Target, an MGS-like domain-containing protein from Nostocales: MIAQKNIVLIAHESKKLELADFVNQHQEFFSQSLTVAWPSISEVLHQQAGIAISQQIPAATSGGYQTINSLVNSGNILAVIFLRDFLIPQPGQANEEALLRSCNINQVLLATNLPTAEAIVHYIKHLLEHQ

Starting antibody Fv, with heavy (H:) and light (L:) chains each numbered sequentially: VH: QVQLQQSGSELVRPGASVKLSCKASGYTFTSYLMHWVKQRPGQGLEWIGTINTNNGNAYYDEKFKNKATLTVDTSSSTAFMQLSSLTSEDSAVYFCTRTPIITEDYDAGPYWGQGTLVTVSA VL: QAVVTQESALTTSPGETVTLTCRSSTGAVGLVYSANWVQEKPDHFFTGLIGDTINRSPGVPARFSGSLIGHKAALTITGAQTEDESVYFCALQLLSVLVFGGGTKLTVL

The predicted pose of the binder on its target:
Amino acid sequence: MIAQKNIVLIAHESKKLELADFVNQHQEFFSQSLTVAWPSISEVLHQQAGIAISQQIPAATSGGYQTINSLVNSGNILAVIFLRDFLIPQPGQANEEALLRSCNINQVLLATNLPTAEAIVHYIKHLLEHQ
Amino acid sequence: QVQLQQSGSELVRPGASVKLSCKASGYTFTSYLMHWVKQRPGQGLEWIGTINTNNGNAYYDEKFKNKATLTVDTSSSTAFMQLSSLTSEDSAVYFCTRTPIITEDYDAGPYWGQGTLVTVSA
Amino acid sequence: QAVVTQESALTTSPGETVTLTCRSSTGAVGLVYSANWVQEKPDHFFTGLIGDTINRSPGVPARFSGSLIGHKAALTITGAQTEDESVYFCALQLLSVLVFGGGTKLTVL
């Protein structure tokens, strides 16, 4: 399905403040985008970046990864920004790997670190602002 | 059934402002983006801007950033566009149209209002 | 801003199959943009035909279909009828941005 595209903003718990700081640095862009996040990220984006997300999904421990995976497979996602903590073991690793796989199969822009997230935002701004 | 009912035609003087309305019915208002579009004879269709009815955020084409202001009233399922500092270039028919925010249980087809004629005359 | 390009005019005959296309100067339909197709009827009435590139609106005749051809959106009328003579606009969408093509005038002779 080739549908309306959204940007997923998620992070491991230890990275959520770093994600909020990134979103705040690009506040104008994200406030005008279609955004998806789970509750802990939605809260920190509101408090620290002044961003009201477009759609909240279930928490990571309550089917959030499955919901994102479904949106990716249905063509609803332009980009996934997922700041991962590679230094701390994560209990949901299989769910994370399934999401990364779905992004690649569906040709979704995927960032798991800040430099890549910067590149994605720059690219989308270029598509929206240049011609 | 889905309807977008727009306000009546406007005859206004240069330098004035007008506020156009688009009342939605037959669907969940906050599940759809509302777009505003300008049509002048022989000029095709121009996108003015879009408002996210769920969070109130608006985004405008660069040409209209200092011309149009988009707002919504979710309690009445109504979208508004204010046009300011009117000139003869603003004389046109203005339409509202919706598209979904996300693809779930919904009608994906674009629905259009009937249009509002704005005439700017000295 | 992206330029959205449509054929300016096409001519077909009743019963024939005709395909209108729509492309962006900046990105592929499907991967980047989704497409909407609308018909302009007399007296400036716009009827939505296709949303989300492929989804036919309720009440739209089955002869209208939306698809991708390469990186372009396509509207196909299978078995064109004389009442299909109209102007057809494509609107490409990326996030909150909507960009219209110039419209295709379809003549059915």

All structures and effects on binding here were computed rather than measured, each outcome reflecting how a predictive model judged the interface.

## Mutant 1: L:L31S

L:L31S put a small polar serine in place of a CDR-L1 leucine that rested against target Q107. Binding held steady, per the model, and the starting design remained the parent. The serine only grazed target K5 and L78, suggesting that the leucine's contact had contributed little.

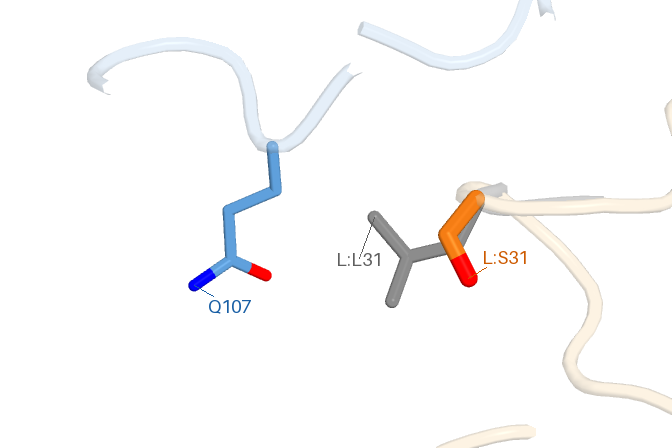
L:L31S near target Q107, with the old side chain in gray, the new one in orange and the target in blue. Throughout, dashed lines are the polar contacts of just the one model drawn; the text counts only contacts that most of the models share.

## Mutant 2: H:N55Q + L:S34L

H:N55 in CDR-H2 hydrogen-bonded to the backbone of target A52, and L:S34 in CDR-L1 touched target A3. With glutamine and leucine in place, the binder was predicted to underperform the parent. H:Q55 bonded to the backbone of target I53 instead, while H:N52 and H:N54 lost their bonds to target S54. L:L34 touched target I2, A3 and K5. The longer amide may have disturbed the CDR-H2 network, though neither replacement was tested alone.

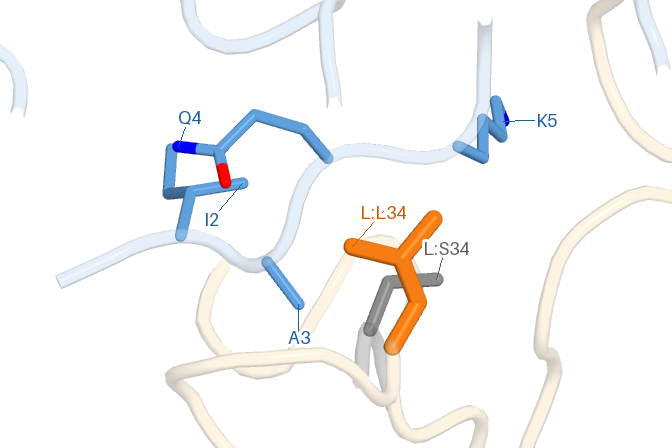
L:S34L with target I2, A3, Q4 and K5.

## Mutant 3: H:Y59R

H:Y59 in CDR-H2 lay against target Q32. Replacing it with arginine was expected to leave binding about the same, and the parent was kept. The arginine hydrogen-bonded to target Q32 and reached target L128. The cost of confining a flexible, charged side chain may have offset those gains.

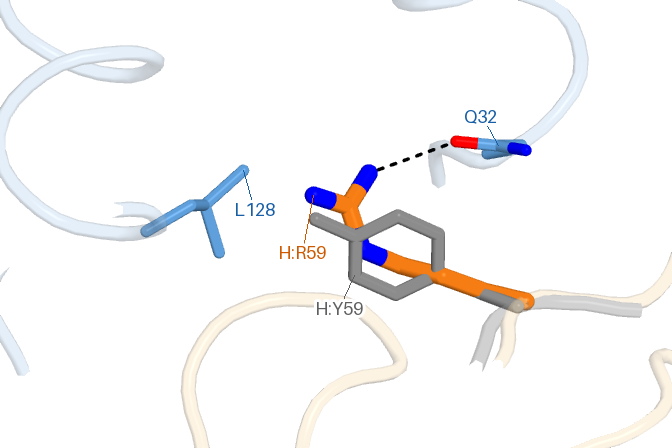
H:Y59R with target Q32 and L128.

## Mutant 4: L:V32E + L:V97I

L:V32 in CDR-L1 touched target L127, and L:V97 in CDR-L3 touched target L128. The predicted effect of replacing both was essentially none, so neither change was carried forward. L:E32 met target L78 and L127 and hydrogen-bonded to target Y123, while L:I97 kept the valine's contact. Bonds from L:G30 to target K5 and from L:T53 to target I2 disappeared, so gains and losses may have cancelled.

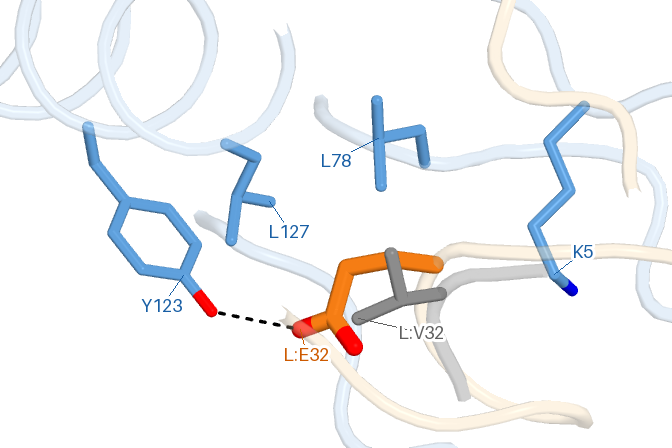
L:V32E with target K5, L78, Y123 and L127.

## Mutant 5: H:I102P + L:S34G

H:I102 in CDR-H3 sat against target N6, Q55 and L71, and L:S34 against target A3. The proline and glycine mutant was modelled as binding worse than the parent. H:P102 met target Q4, N6 and N76 but left L71, and L:G34 scarcely reached target A3. Although CDR-H3 gained bonds elsewhere, H:I101 lost its backbone bond to target N6. Proline may have reshaped the loop, but its effect could not be separated from the glycine's.

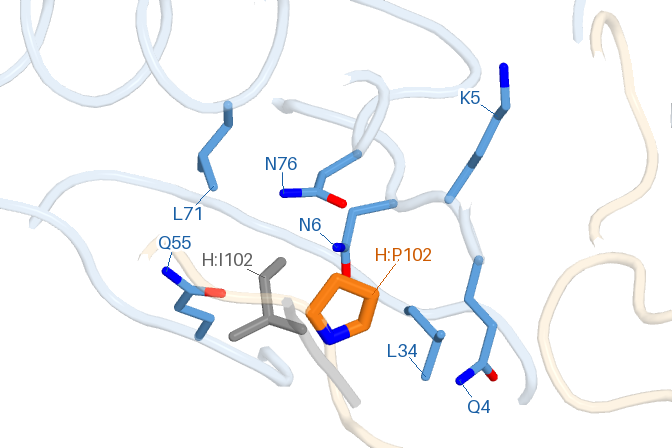
H:I102P among target residues including N6, Q55, L71 and N76.

## Mutant 6: H:L33W

H:L33 in CDR-H1 made a hydrophobic contact with target L34. When tryptophan was tried, predicted binding dropped sharply. The indole touched target L34 and Q4, but H:N52, H:N54 and H:N55 lost their hydrogen bonds to target S54 and A52. The ring probably fitted poorly in a leucine-shaped space and displaced CDR-H2.

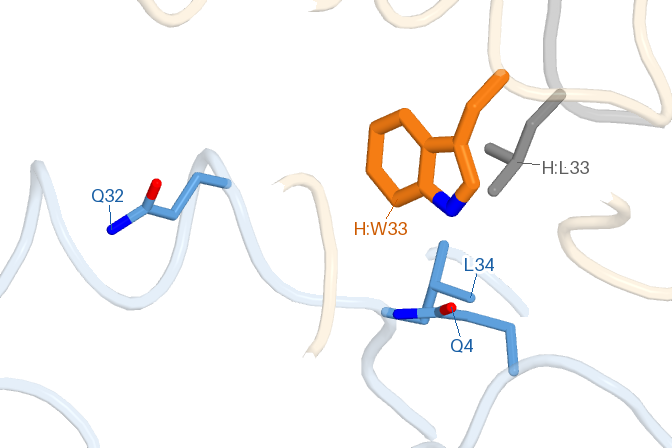
H:L33W with target Q4, Q32 and L34.

## Mutant 7: H:Y59T

H:Y59T exchanged the tyrosine beside target Q32 for a short, branched residue. With it in place, the binder was predicted to outbind the starting design, and it became the new parent. Threonine kept the contact, and L:Q1 gained a backbone-to-backbone hydrogen bond with target E129. Since arginine had been neutral here, a compact side chain may have let the partners settle together more easily.

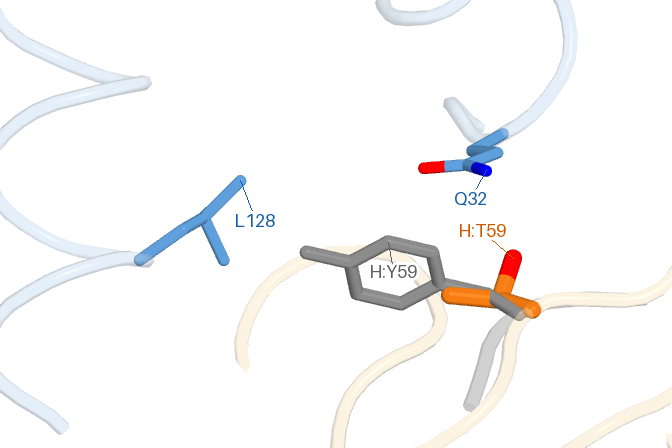
H:Y59T with target Q32 and L128.

## Mutant 8: H:L33M + H:T103Q

H:L33 touched target L34, and H:T103 in CDR-H3 touched target N76. Introducing methionine and glutamine was expected to weaken binding. Both contacts survived and H:Q103 added a hydrogen bond to target S74, but the bonds from L:Q1 to target E129 and from L:T53 to target I2 were lost. Either longer side chain could have shifted the binder's seating.

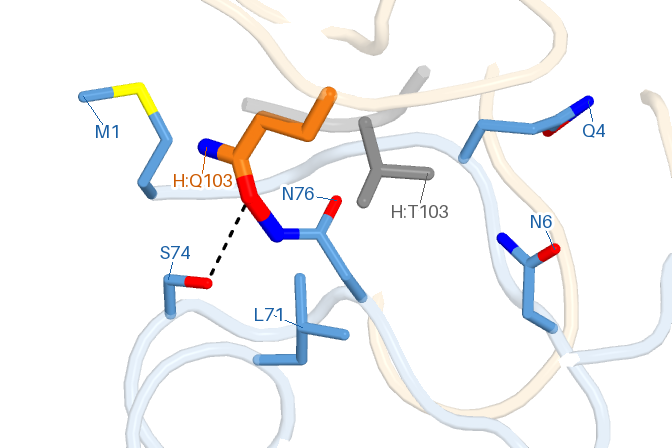
H:T103Q among target residues including L71, S74 and N76.

## Mutant 9: H:L33Y

H:L33Y placed tyrosine where leucine had met target L34. The predicted direction for binding was steeply downward. The complex could not be modelled reliably, so no new contacts could be assigned. As with tryptophan, a poorly fitting aromatic ring was a plausible cause.

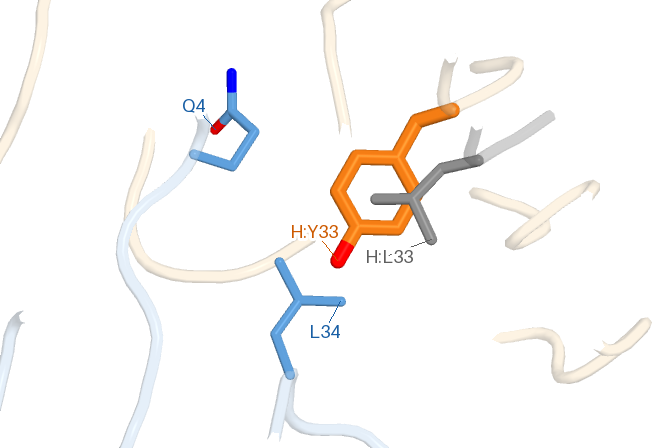
H:L33Y with target Q4 and L34.

## Mutant 10: L:G30H + L:T53I

The backbone of L:G30 in CDR-L1 hydrogen-bonded to target K5, while L:T53 in CDR-L2 touched target I2 and bonded to its backbone. Together, the replacements were computed to make the binder bind worse. Both new side chains lay against target I2, but neither hydrogen bond remained. Isoleucine lacks threonine's hydroxyl and histidine lacks glycine's backbone freedom, so either could have been responsible.

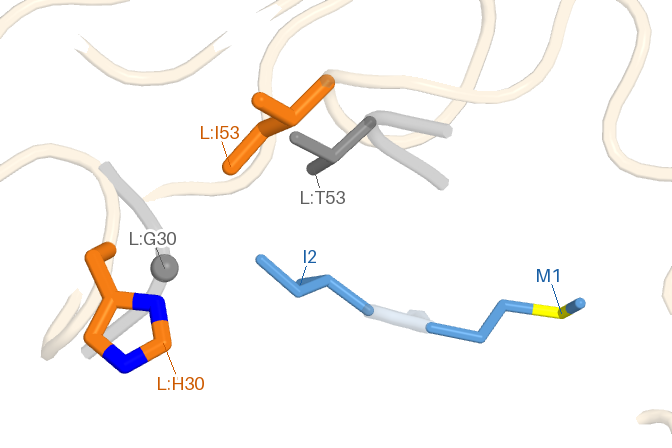
L:G30H + L:T53I with target M1 and I2.

## Mutant 11: H:G109A + L:S57N

Neither H:G109 in CDR-H3 nor L:S57 in CDR-L2 touched the target consistently. When alanine and asparagine were tried, binding rose, per the model, and both joined H:Y59T in the parent. The new residues also made no lasting contact, and L:L95 lost a backbone bond to target Q4. The contacts did not explain the gain, though an indirect effect on loop shape was possible.

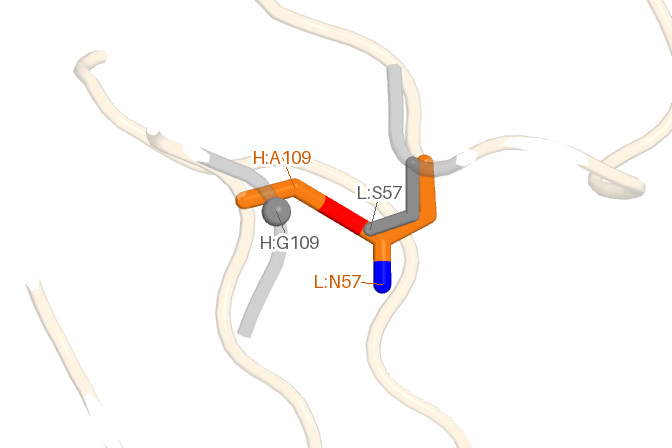
H:G109A + L:S57N, with no target residue near enough to be drawn.

## Mutant 12: L:L95Y

L:L95 in CDR-L3 nestled among target I7, F29 and L78. With tyrosine in its place, the binder was predicted to fall far short of the parent. The ring touched target K5, I7, L78 and I124 but missed F29, and H:T59, L:Q1 and L:D52 lost hydrogen bonds to the target. This hydrophobic pocket probably suited leucine's shape better than a long, flat ring with a polar tip.

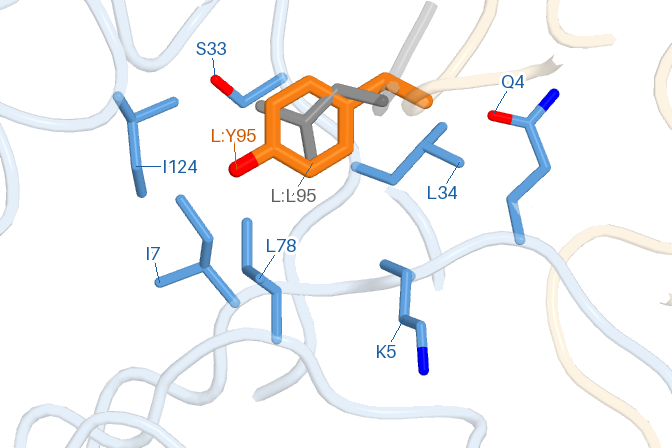
L:L95Y among target residues including K5, I7, L78 and I124.

## Mutant 13: L:Y33F + L:S34T

In CDR-L1, L:Y33 only brushed target L127, and L:S34 touched target A3. Adding phenylalanine and threonine was expected to make binding tighter, and this mutant became the parent. The backbone of L:F33 hydrogen-bonded to target Q4, and L:T34 reached target I2 as well as A3. CDR-H3 gained backbone bonds to target N6 and N76, although some other heavy-chain contacts lapsed. A closer fit along the target's N-terminus was the likely reason, with neither replacement isolated as the cause.

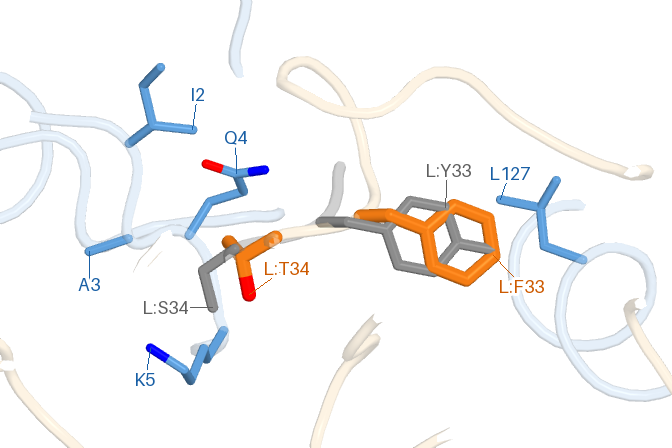
L:Y33F + L:S34T with target I2, A3, Q4, K5 and L127.

## Mutant 14: H:L33Q + H:N57F

H:L33 rested on target L34, and H:N57 in CDR-H2 hydrogen-bonded to the backbone of target S31. The computed effect of replacing both was a large decline in binding. H:Q33 still touched target L34, while H:F57 lay against target S31 without the bond. CDR-H3 lost its backbone bonds to target N6 and N76. A polar amide at a hydrophobic contact and a ring in place of a hydrogen-bonding group could both have contributed.

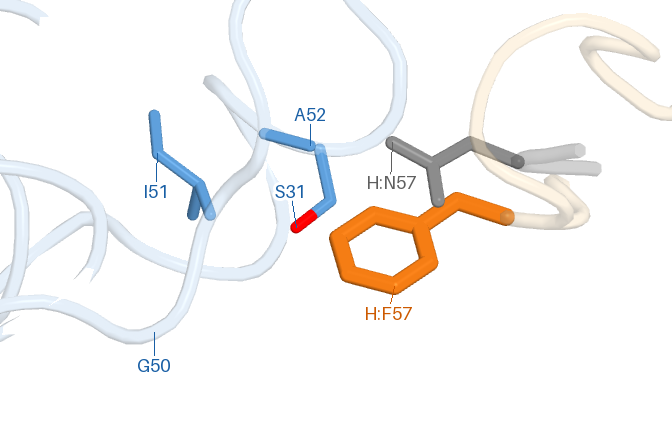
H:N57F with target S31, G50, I51 and A52.

## Mutant 15: L:D52N + L:L95V

L:D52 in CDR-L2 touched target A3 and formed a salt bridge with target K5, while L:L95 sat among target I7, F29, L78 and I124. The double mutant was modelled as binding much worse than the parent. Neutral L:N52 stayed against target A3 but lost the salt bridge, and L:V95 only skimmed the pocket. The missing charge, the underfilled pocket or both probably caused the drop.

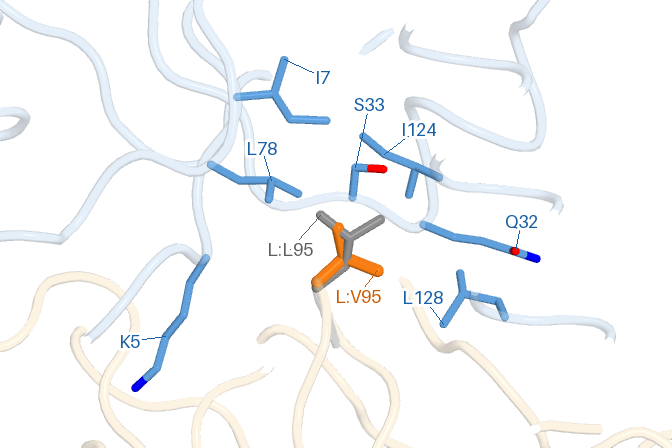
L:L95V among target residues including I7, L78, I124 and L128.

## The final design and what the predictions favored

The best design carried H:Y59T + H:G109A + L:Y33F + L:S34T + L:S57N. Its interface was modelled with confidence, and it was predicted to bind far better than the starting design.

Final sequence: VH: QVQLQQSGSELVRPGASVKLSCKASGYTFTSYLMHWVKQRPGQGLEWIGTINTNNGNATYDEKFKNKATLTVDTSSSTAFMQLSSLTSEDSAVYFCTRTPIITEDYDAAPYWGQGTLVTVSA VL: QAVVTQESALTTSPGETVTLTCRSSTGAVGLVFTANWVQEKPDHFFTGLIGDTINRNPGVPARFSGSLIGHKAALTITGAQTEDESVYFCALQLLSVLVFGGGTKLTVL

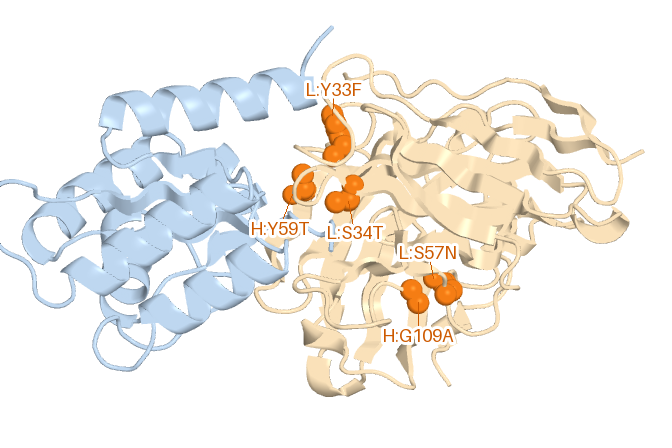
The final complex, with the target in pale blue, the binder in pale orange and side chains that differ from the start as orange spheres.

The predictions favored leucine at H:33, against target L34, and at L:95, in the pocket formed by target I7, F29, L78 and I124. Nearby, L:V32, L:L94 and L:V97 extended the hydrophobic surface onto target L127 and L128.

Around these, the favored design kept short polar side chains: H:N52, H:N54, H:N55 and H:N57 bonded to target S54, A52 and S31, and L:D52 paired with target K5. Backbone bonds tied CDR-L1 to target Q4 and CDR-H3 to target N6 and N76. Compact threonine was preferred at H:59, as was the combination of L:F33 and L:T34. H:A109 and L:N57 helped as a pair without steady target contact.

The clearest thing to avoid was an aromatic ring at H:33 or L:95. Shortening L:95, making H:33 polar, neutralizing L:D52, putting proline at H:102 and trading hydrogen bonds for hydrophobic bulk also accompanied weaker predicted binding, although each was seen only in a double mutant.